# Designing a nanobody against a DUF4286 protein

The target is a bacterial DUF4286 domain-containing protein.

Target sequence: MIGGVVLYVVSCAFTDPAVAEAWVAWLRDGHLAEVCAAGARDAQVFRIDGDALRYDVHYRFGSRAAFERYLAEAAPRLRAEGLRRFPTALGLTYTRWVGEPVARVP

Starting nanobody, numbered sequentially along its chain: QVQLVESGGGLVQAGGSLRLSCAASGSISRIVTMGWYRQAPGKERELVAAIVPLLDFIYYADSVKGRFTISRDNAKNTVYLQMNSLKPEDTAVYYCAAHLAGVRQRYWGQGTQVTVSS

This is the structural model for those sequences.
Amino acid sequence: MIGGVVLYVVSCAFTDPAVAEAWVAWLRDGHLAEVCAAGARDAQVFRIDGDALRYDVHYRFGSRAAFERYLAEAAPRLRAEGLRRFPTALGLTYTRWVGEPVARVP
Amino acid sequence: QVQLVESGGGLVQAGGSLRLSCAASGSISRIVTMGWYRQAPGKERELVAAIVPLLDFIYYADSVKGRFTISRDNAKNTVYLQMNSLKPEDTAVYYCAAHLAGVRQRYWGQGTQVTVSS
């Protein structure tokens, strides 16, 4: 069932480290749990190496169907809440992508 | 344009306390974050504490949690850093910084020296 899992990545770059810390705290203190309640199997936040102040949030969904339900039913509300709480004028830039596993070594 | 003026640095023995002040002037209505960075000789400038009033959020670096407190006086457009239980490792130039809405560049003060002796 490796091919059933969907990786959903939300990447955010910041110009302001304090805003980035507030954003990570917001994720930790509630938002990650909300996405998991809406169908994600788990969530992990990575600080990405490099010059840019960038974080990736990795959500794993147990199936494409679970991911598509999340996108249809929960994502619009949760994205709107995020944009309301962290307006882009605070220096946030989002990118998103989706993938499925194609190989693995234990 | 914003100007930031730090004060309150000095020499103190380990275990002592200092209070830093940073007064902001100019286009202060656009300030979204104020905070304190520090730079020790030969090291990179690091974020120590910051306040983001719009988000009702305060950040502290792990190395200062429980010892430093950042606060803000909105009427005076001033932030403070109360530094307690100071260690020699806290020795650095401390810089006030501000971020403005829609501006990528940070505004910096000139810095104030804090020296903690053994």
């Amino acid at each position: 069932m490796i091919g059933g899992v969907v990786l959903y990545v939300v990447s955010c770059a910041f110009t302001d480290p304090a805003v980035a810390e507030a954003w990570v705290a917001w994720l930790r203190d509630g938002h990650l749990a909300e996405v998991c309640a809406a169908g994600a199997r788990d969530a992990q936040v990575f600080r990405i190496d490099g010059d840019a102040l960038r974080y990736d949030v990795h959500y794993r969904f147990g199936s494409r169907a679970a991911f598509e339900r999340y996108l249809a039913e929960a994502a619009p509300r949760l994205r709107a809440e995020g944009l309301r709480r962290f307006p882009t004028a605070l220096g946030l830039t989002y990118t998103r992508w989706v993938g499925e596993p194609v190989a693995r070594v234990p | 344009q914003v100007q930031l003026v730090e004060s309150g640095g000095g020499l103190v023995q380990a275990g002592g306390s200092l209070r830093l002040s940073c007064a902001a002037s100019g286009s202060i209505s656009r300030i979204v974050t104020m905070g304190w960075y520090r730079q020790a000789p030969g090291k990179e400038r690091e974020l120590v504490a910051a306040i983001v009033p719009l988000l009702d959020f305060i950040y502290y670096a792990d190395s200062v949690k429980g010892r430093f407190t950042i606060s803000r006086d909105n009427a005076k457009n001033t932030v403070y850093l109360q530094m307690n239980s100071l260690k020699p490792e806290d020795t650095a130039v401390y810089y006030c910084a501000a971020h403005l809405a829609g501006v990528r560049q940070r505004y910096w003060g000139q810095g104030t020296q804090v020296t903690v002796s053994s």

Every structure and binding effect here is a computer prediction, not a measurement.

1. The first mutation is R106L, in the binder's CDR3, where the arginine only grazes target P17. Would you call it a gain or a loss for binding? A large predicted gain, and this becomes the working design. Leucine rests against target D16, while binder Y37, L47 and H99 pick up contacts with target P17, A18 and L90, respectively. The shorter, uncharged side chain probably lets the surrounding surface settle closer.

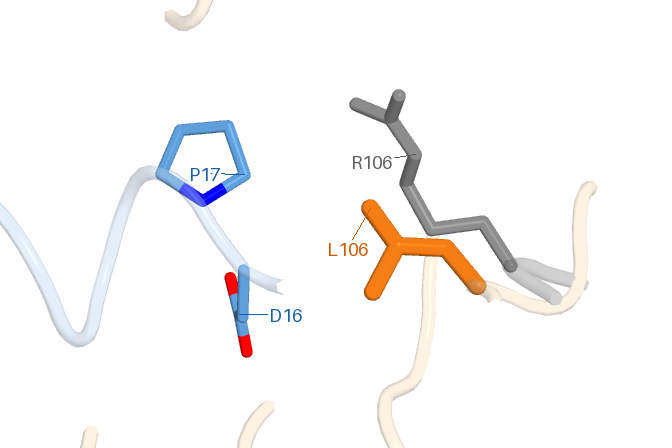
R106L beside target D16 and P17, with the old side chain gray, the new one orange and target residues blue. Only one of the repeated predictions is pictured each time, with dashes for its possible hydrogen bonds; the text counts only contacts that most of the models share.

2. In CDR1, T33 lies against target D16 and hydrogen-bonds to it, while R104 in CDR3 brushes target T15 and T93. Would you expect T33S/R104N to loosen the binder's hold? No, the predicted hold tightens, and both mutations are kept. S33 retains the hydrogen bond without the packing, and N104 brushes only T15. Binder L47 and L54 lose contact with target A18 and P87, respectively. Serine's hydroxyl seems sufficient at 33, but the contacts do not explain the gain, and neither mutation can be credited alone.

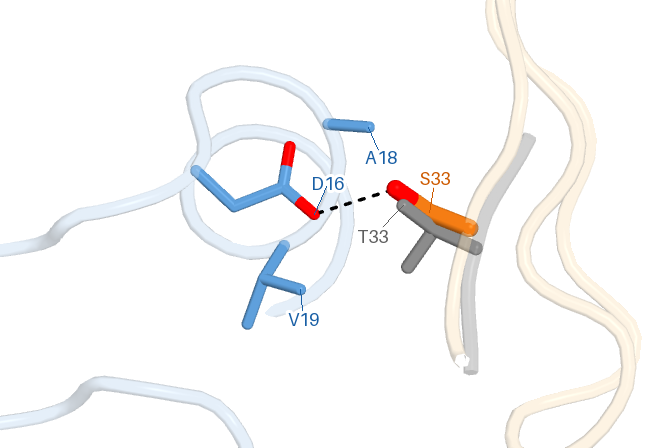
T33S with target D16, A18 and V19.

3. R30 in CDR1 has no stable target contact; in CDR3, V103 and N104 skim target T15, and L106 rests against target D16. Does R30S/V103R/N104R/L106R cost us anything? Yes, predicted binding falls, and the working design stays. R103 and R104 still skim T15, R106 meets target P17, and binder H99 gains a hydrogen bond to T15's backbone. However, binder Y37 and L47 leave P17, and H99 leaves target L90. This partial reversal of the first design's gains makes R106 the likeliest cause.

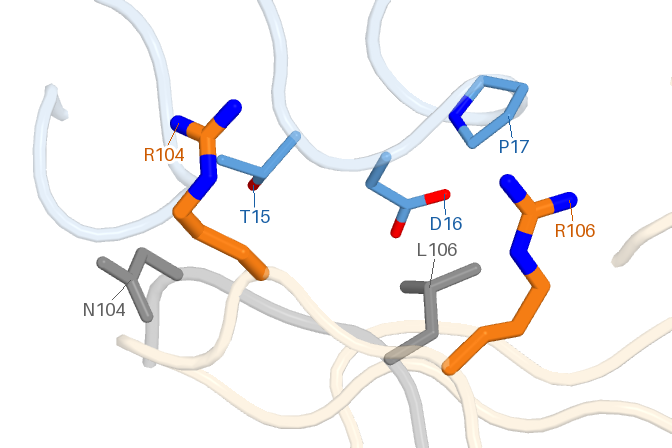
L106R and N104R with target T15, D16 and P17.

4. In CDR2, L54 touches target L90, L55 touches target F86 and L90, F57 covers target E21, A22 and A25, and Y59 leans on E21. Is binding worse or better with L54F/L55D/F57Y/Y59I? Far worse in the prediction, so the mutations are dropped. No reliable bound structure emerges from which to read new contacts. Placing a charged aspartate against nonpolar F86 and L90 is plausibly costly, though any of the four could contribute.

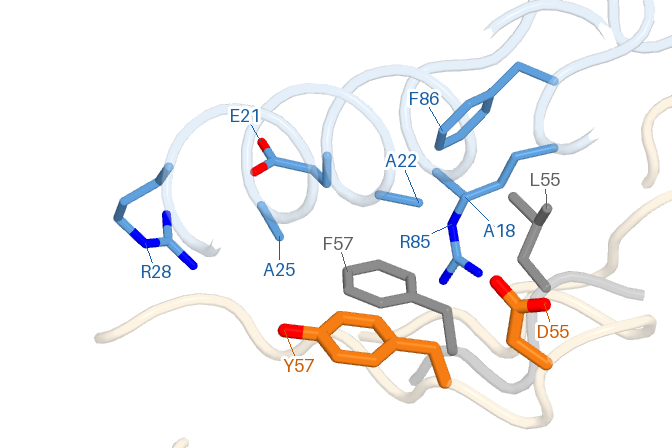
F57Y and L55D overlaid on the earlier design's pose, near target E21, A22, A25 and F86.

5. V103 and Q105, both in CDR3, make only glancing contact with target T15. How does V103A/Q105S change binding? It leaves predicted binding about as is, and the pair is not adopted. The smaller side chains still just reach T15, suggesting that the removed atoms contribute little.

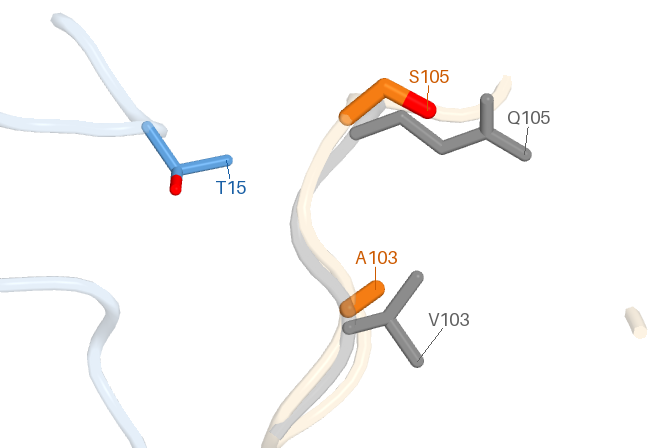
V103A and Q105S with target T15.

6. In CDR2, A50 grazes target A18 and L55 sits against target F86 and L90; in CDR3, A101 and N104 graze target A89 and T15, respectively. Does A50R/L55M/A101L/N104P represent an improvement? No, a large predicted regression, and it is discarded. The binder cannot be placed with confidence. Arginine may crowd the space alanine occupied, or proline may distort CDR3, but these effects cannot be separated.

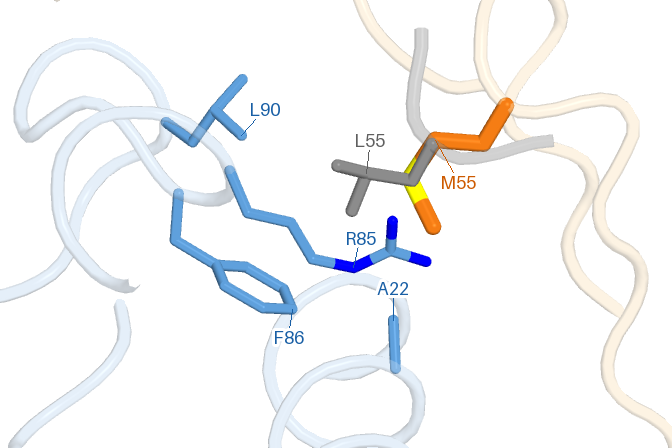
L55M overlaid on the earlier design's pose, with target A22, R85, F86 and L90.

7. S33I/L54I/L55F/Y59L changes the CDR1 serine that hydrogen-bonds to target D16, the two CDR2 leucines at the target's F86 and L90 patch, and the tyrosine against target E21. Is this a gain or a loss, in your view? A heavy computed loss, so the working design stands. The bound arrangement is uncertain. Isoleucine cannot supply serine's side-chain hydrogen bond, and phenylalanine may fit poorly at 55, but neither explanation is tested alone.

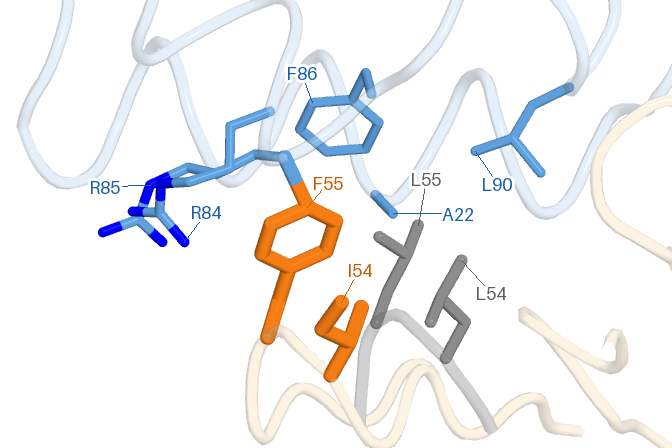
L55F and L54I with target A22, R84, R85, F86 and L90.

8. Two CDR2 aromatics lie along a target helix, F57 over E21, A22 and A25, and Y59 against E21. Would you expect F57M/Y59L to loosen the hold? Yes, the modelled hold loosens greatly, and the pair is rejected. No dependable complex is predicted. Both replacements are hydrophobic, which suggests that at least one position needs something more specific, perhaps a broad, flat ring.

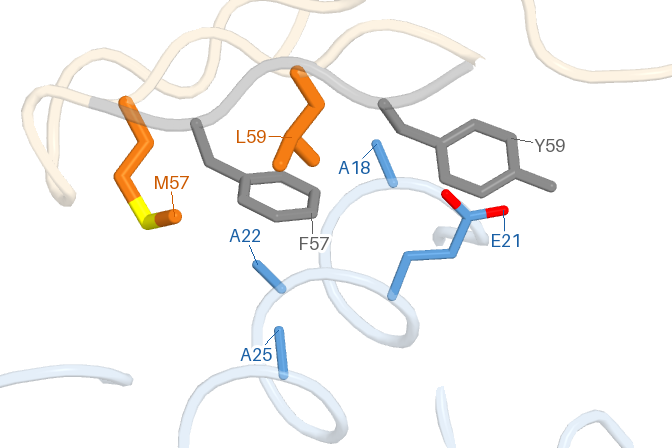
F57M and Y59L with target A18, E21, A22 and A25.

9. V32T/S33N/Y59D/N104R spans all three binding loops: V32 touches target L90, S33 hydrogen-bonds to target D16, Y59 meets target E21, and N104 brushes target T15. Does it cost us any binding? Yes, a great deal is predicted to be lost, and nothing is kept. Without a trustworthy pose the cause is unclear, although repulsion between the new D59 and target E21 is a candidate.

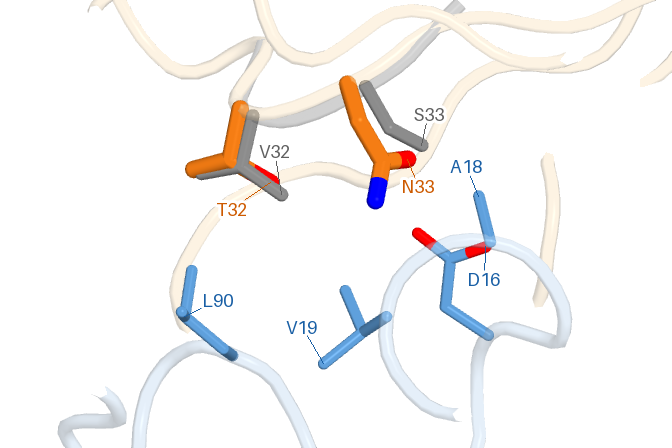
S33N and V32T overlaid on the earlier design's pose, with target D16, A18, V19 and L90.

10. Q105 in CDR3 lightly touches target T15. Is binding worse or better with Q105S alone? Neither; the prediction is about unchanged, and the working design keeps glutamine. Serine makes the same faint contact, as might be expected at the edge of an interface.

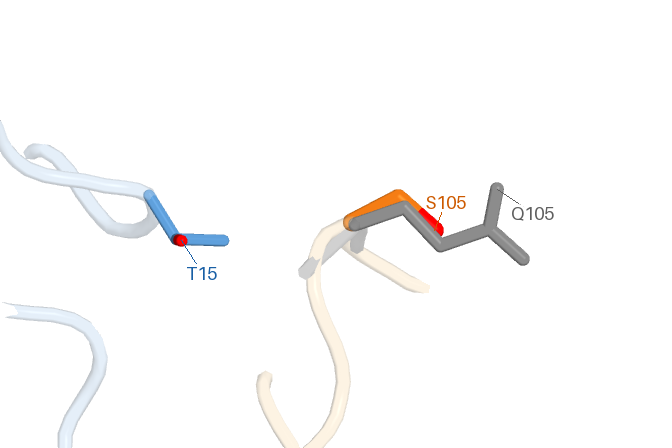
Q105S with target T15.

11. I28 in CDR1 makes no consistent contact with the target. What does I28V do to binding? It leaves computed binding much as it was, and is not carried forward. Valine makes no consistent contact either, so the missing carbon probably matters little.

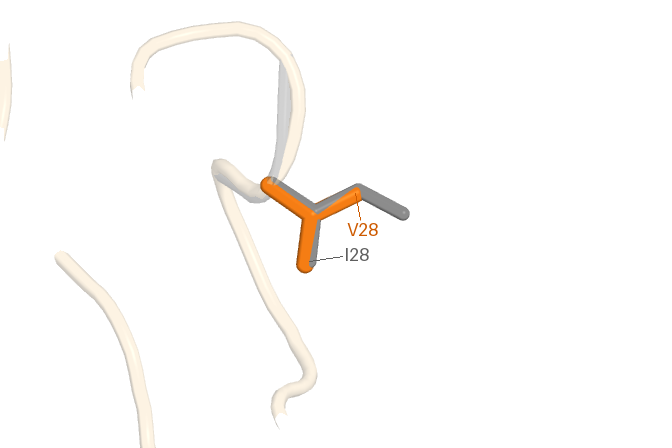
I28V, with no target residue close enough to be drawn.

12. Back in CDR2, L55 nestles against target F86 and L90, and Y59 against target E21. Is L55D/Y59H an improvement? No, it is a severe predicted regression and is set aside. The model finds no convincing placement. Burying aspartate's charge is a likely penalty, though histidine may also be a poor substitute for tyrosine.

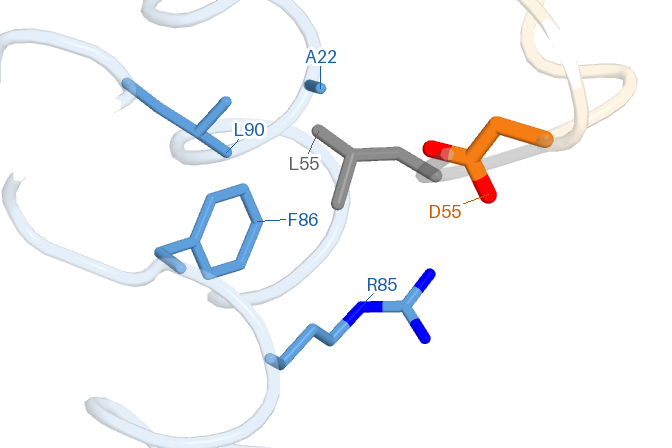
L55D overlaid on the earlier design's pose, with target A22, R85, F86 and L90.

13. L55S changes only that CDR2 leucine against target F86 and L90. Would you judge it a gain or a loss? A large predicted loss, so leucine stays. This one mutation is enough to leave the binder without a reliable pose. Serine is uncharged, so losing leucine's nonpolar bulk appears damaging even when no charge is introduced.

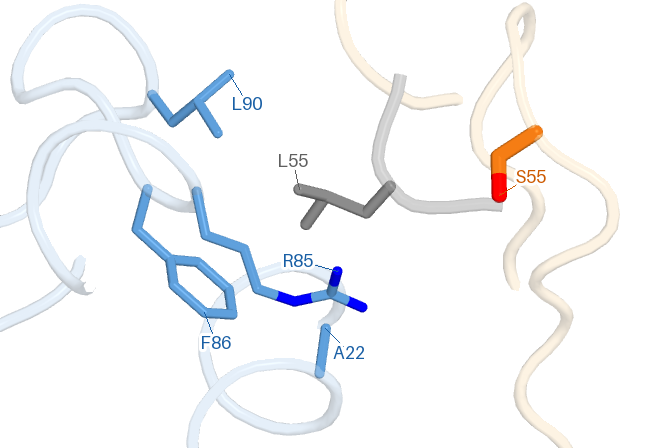
L55S overlaid on the earlier design's pose, with target A22, R85, F86 and L90.

14. L54 in CDR2 rests on target L90; in CDR3, A101 just reaches target A89, while V103 and Q105 skim target T15. Would you expect L54I/A101I/V103A/Q105S to loosen the hold? No, the predicted hold tightens, and all four enter the working design. I101 now sits firmly against A89, I54 keeps its L90 contact, and A103 and S105 still skim T15. Since V103A/Q105S was neutral earlier, the isoleucines are the likelier contributors, perhaps through I101 filling space beside A89, although neither is isolated.

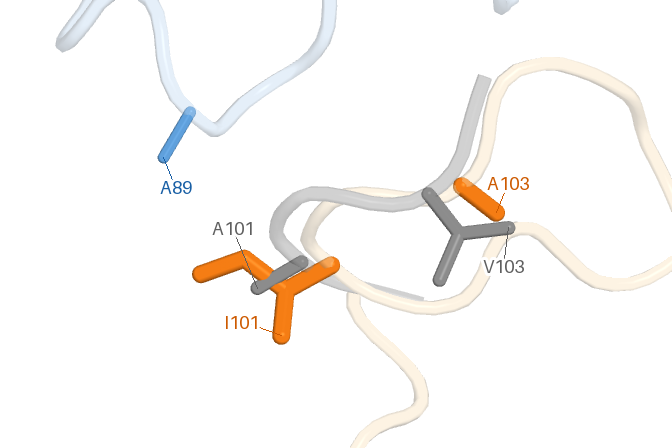
A101I and V103A with target A89.

15. The newly adopted S105 in CDR3 grazes target T15. How does S105Y affect binding? Predicted binding stays about level, and serine is retained. Even tyrosine only grazes T15. With glutamine, serine and tyrosine behaving alike, this side chain probably points mostly into solvent.

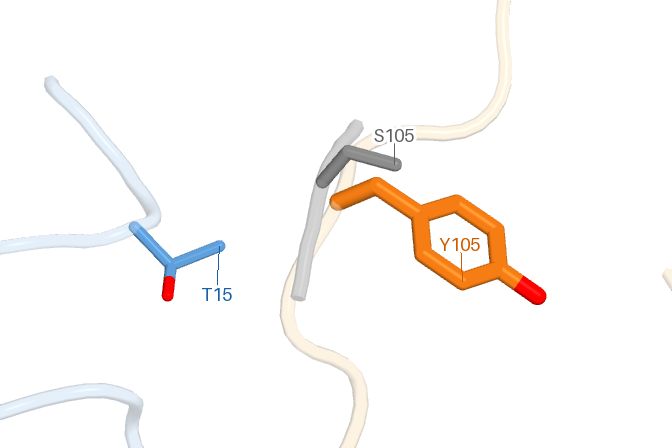
S105Y with target T15.

16. Y59 in CDR2 lies against target E21. Does Y59N alone represent an improvement? No, a large computed regression, so tyrosine remains. Asparagine still contacts E21, but the binder's framework residue L47 loses target P17. Merely touching E21 seems insufficient; the larger ring may help seat the neighboring framework on the helix.

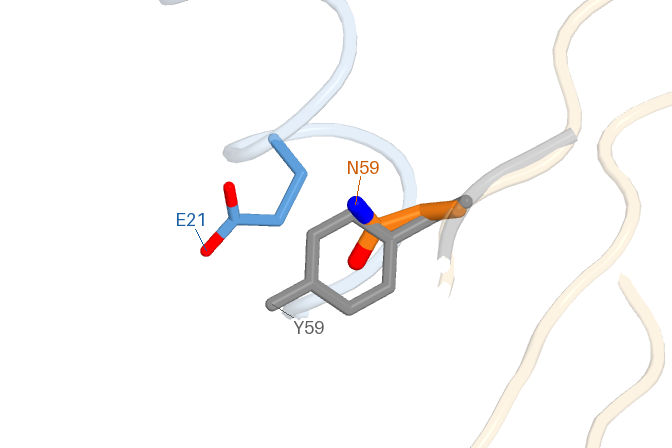
Y59N with target E21.

17. In CDR2, V52 touches target A18 and F57 covers target E21, A22 and A25; in CDR3, S105 brushes target T15 and L106 meets target D16. Is V52A/F57R/S105V/L106I a gain or a loss? A steep predicted loss, leaving the working design unchanged. No credible bound structure results. Position 105 has been tolerant, so lost nonpolar packing at 52 and 57 is a likelier cause, though the altered shape at 106 could also matter.

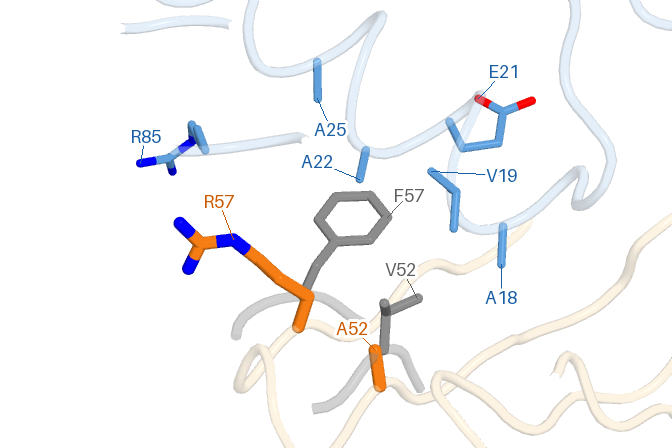
F57R and V52A overlaid on the earlier design's pose, near target A18, E21, A22 and A25.

The best design overall is design 14, which carries T33S/L54I/A101I/V103A/R104N/Q105S/R106L and is predicted to bind far better than the start, with a confidently modelled interface.

Final sequence: QVQLVESGGGLVQAGGSLRLSCAASGSISRIVSMGWYRQAPGKERELVAAIVPILDFIYYADSVKGRFTISRDNAKNTVYLQMNSLKPEDTAVYYCAAHLIGANSLYWGQGTQVTVSS

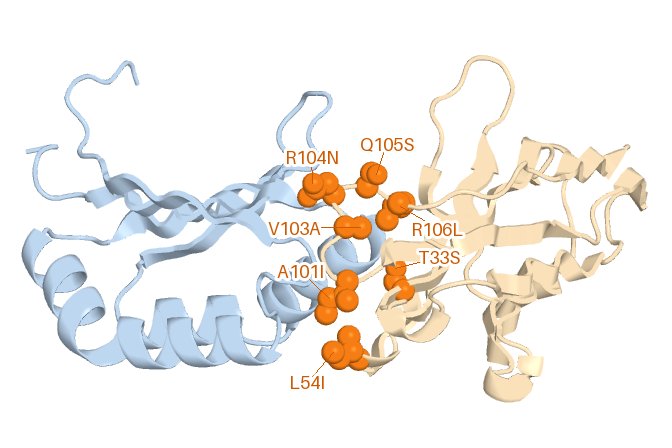
The final complex, with the target pale blue, the binder pale orange and side chains that differ from the start as orange spheres.

What does this target want from a binder? The predictions favor nonpolar side chains against its loop residues F86, A89 and L90. Binder L55 covers F86 and L90, V32 and I54 join it on L90, and I101 meets A89, which also shares a backbone hydrogen bond with binder G102. Along the target helix, they favor binder aromatics F57 and Y59 around E21, with V52 on target A18 and framework Y37 and L47 on target P17. At target D16, they favor hydrogen bonds from binder S33 and H99, with leucine at 106 alongside.

The clearest things to avoid, each supported by a single-mutation comparison, are a small polar residue at binder position 55 or 59 and arginine at 106. Every design replacing F57 also fares far worse in the predictions, though always with other mutations present. Binder positions 28, 103 and 105 appear to leave more room for variation.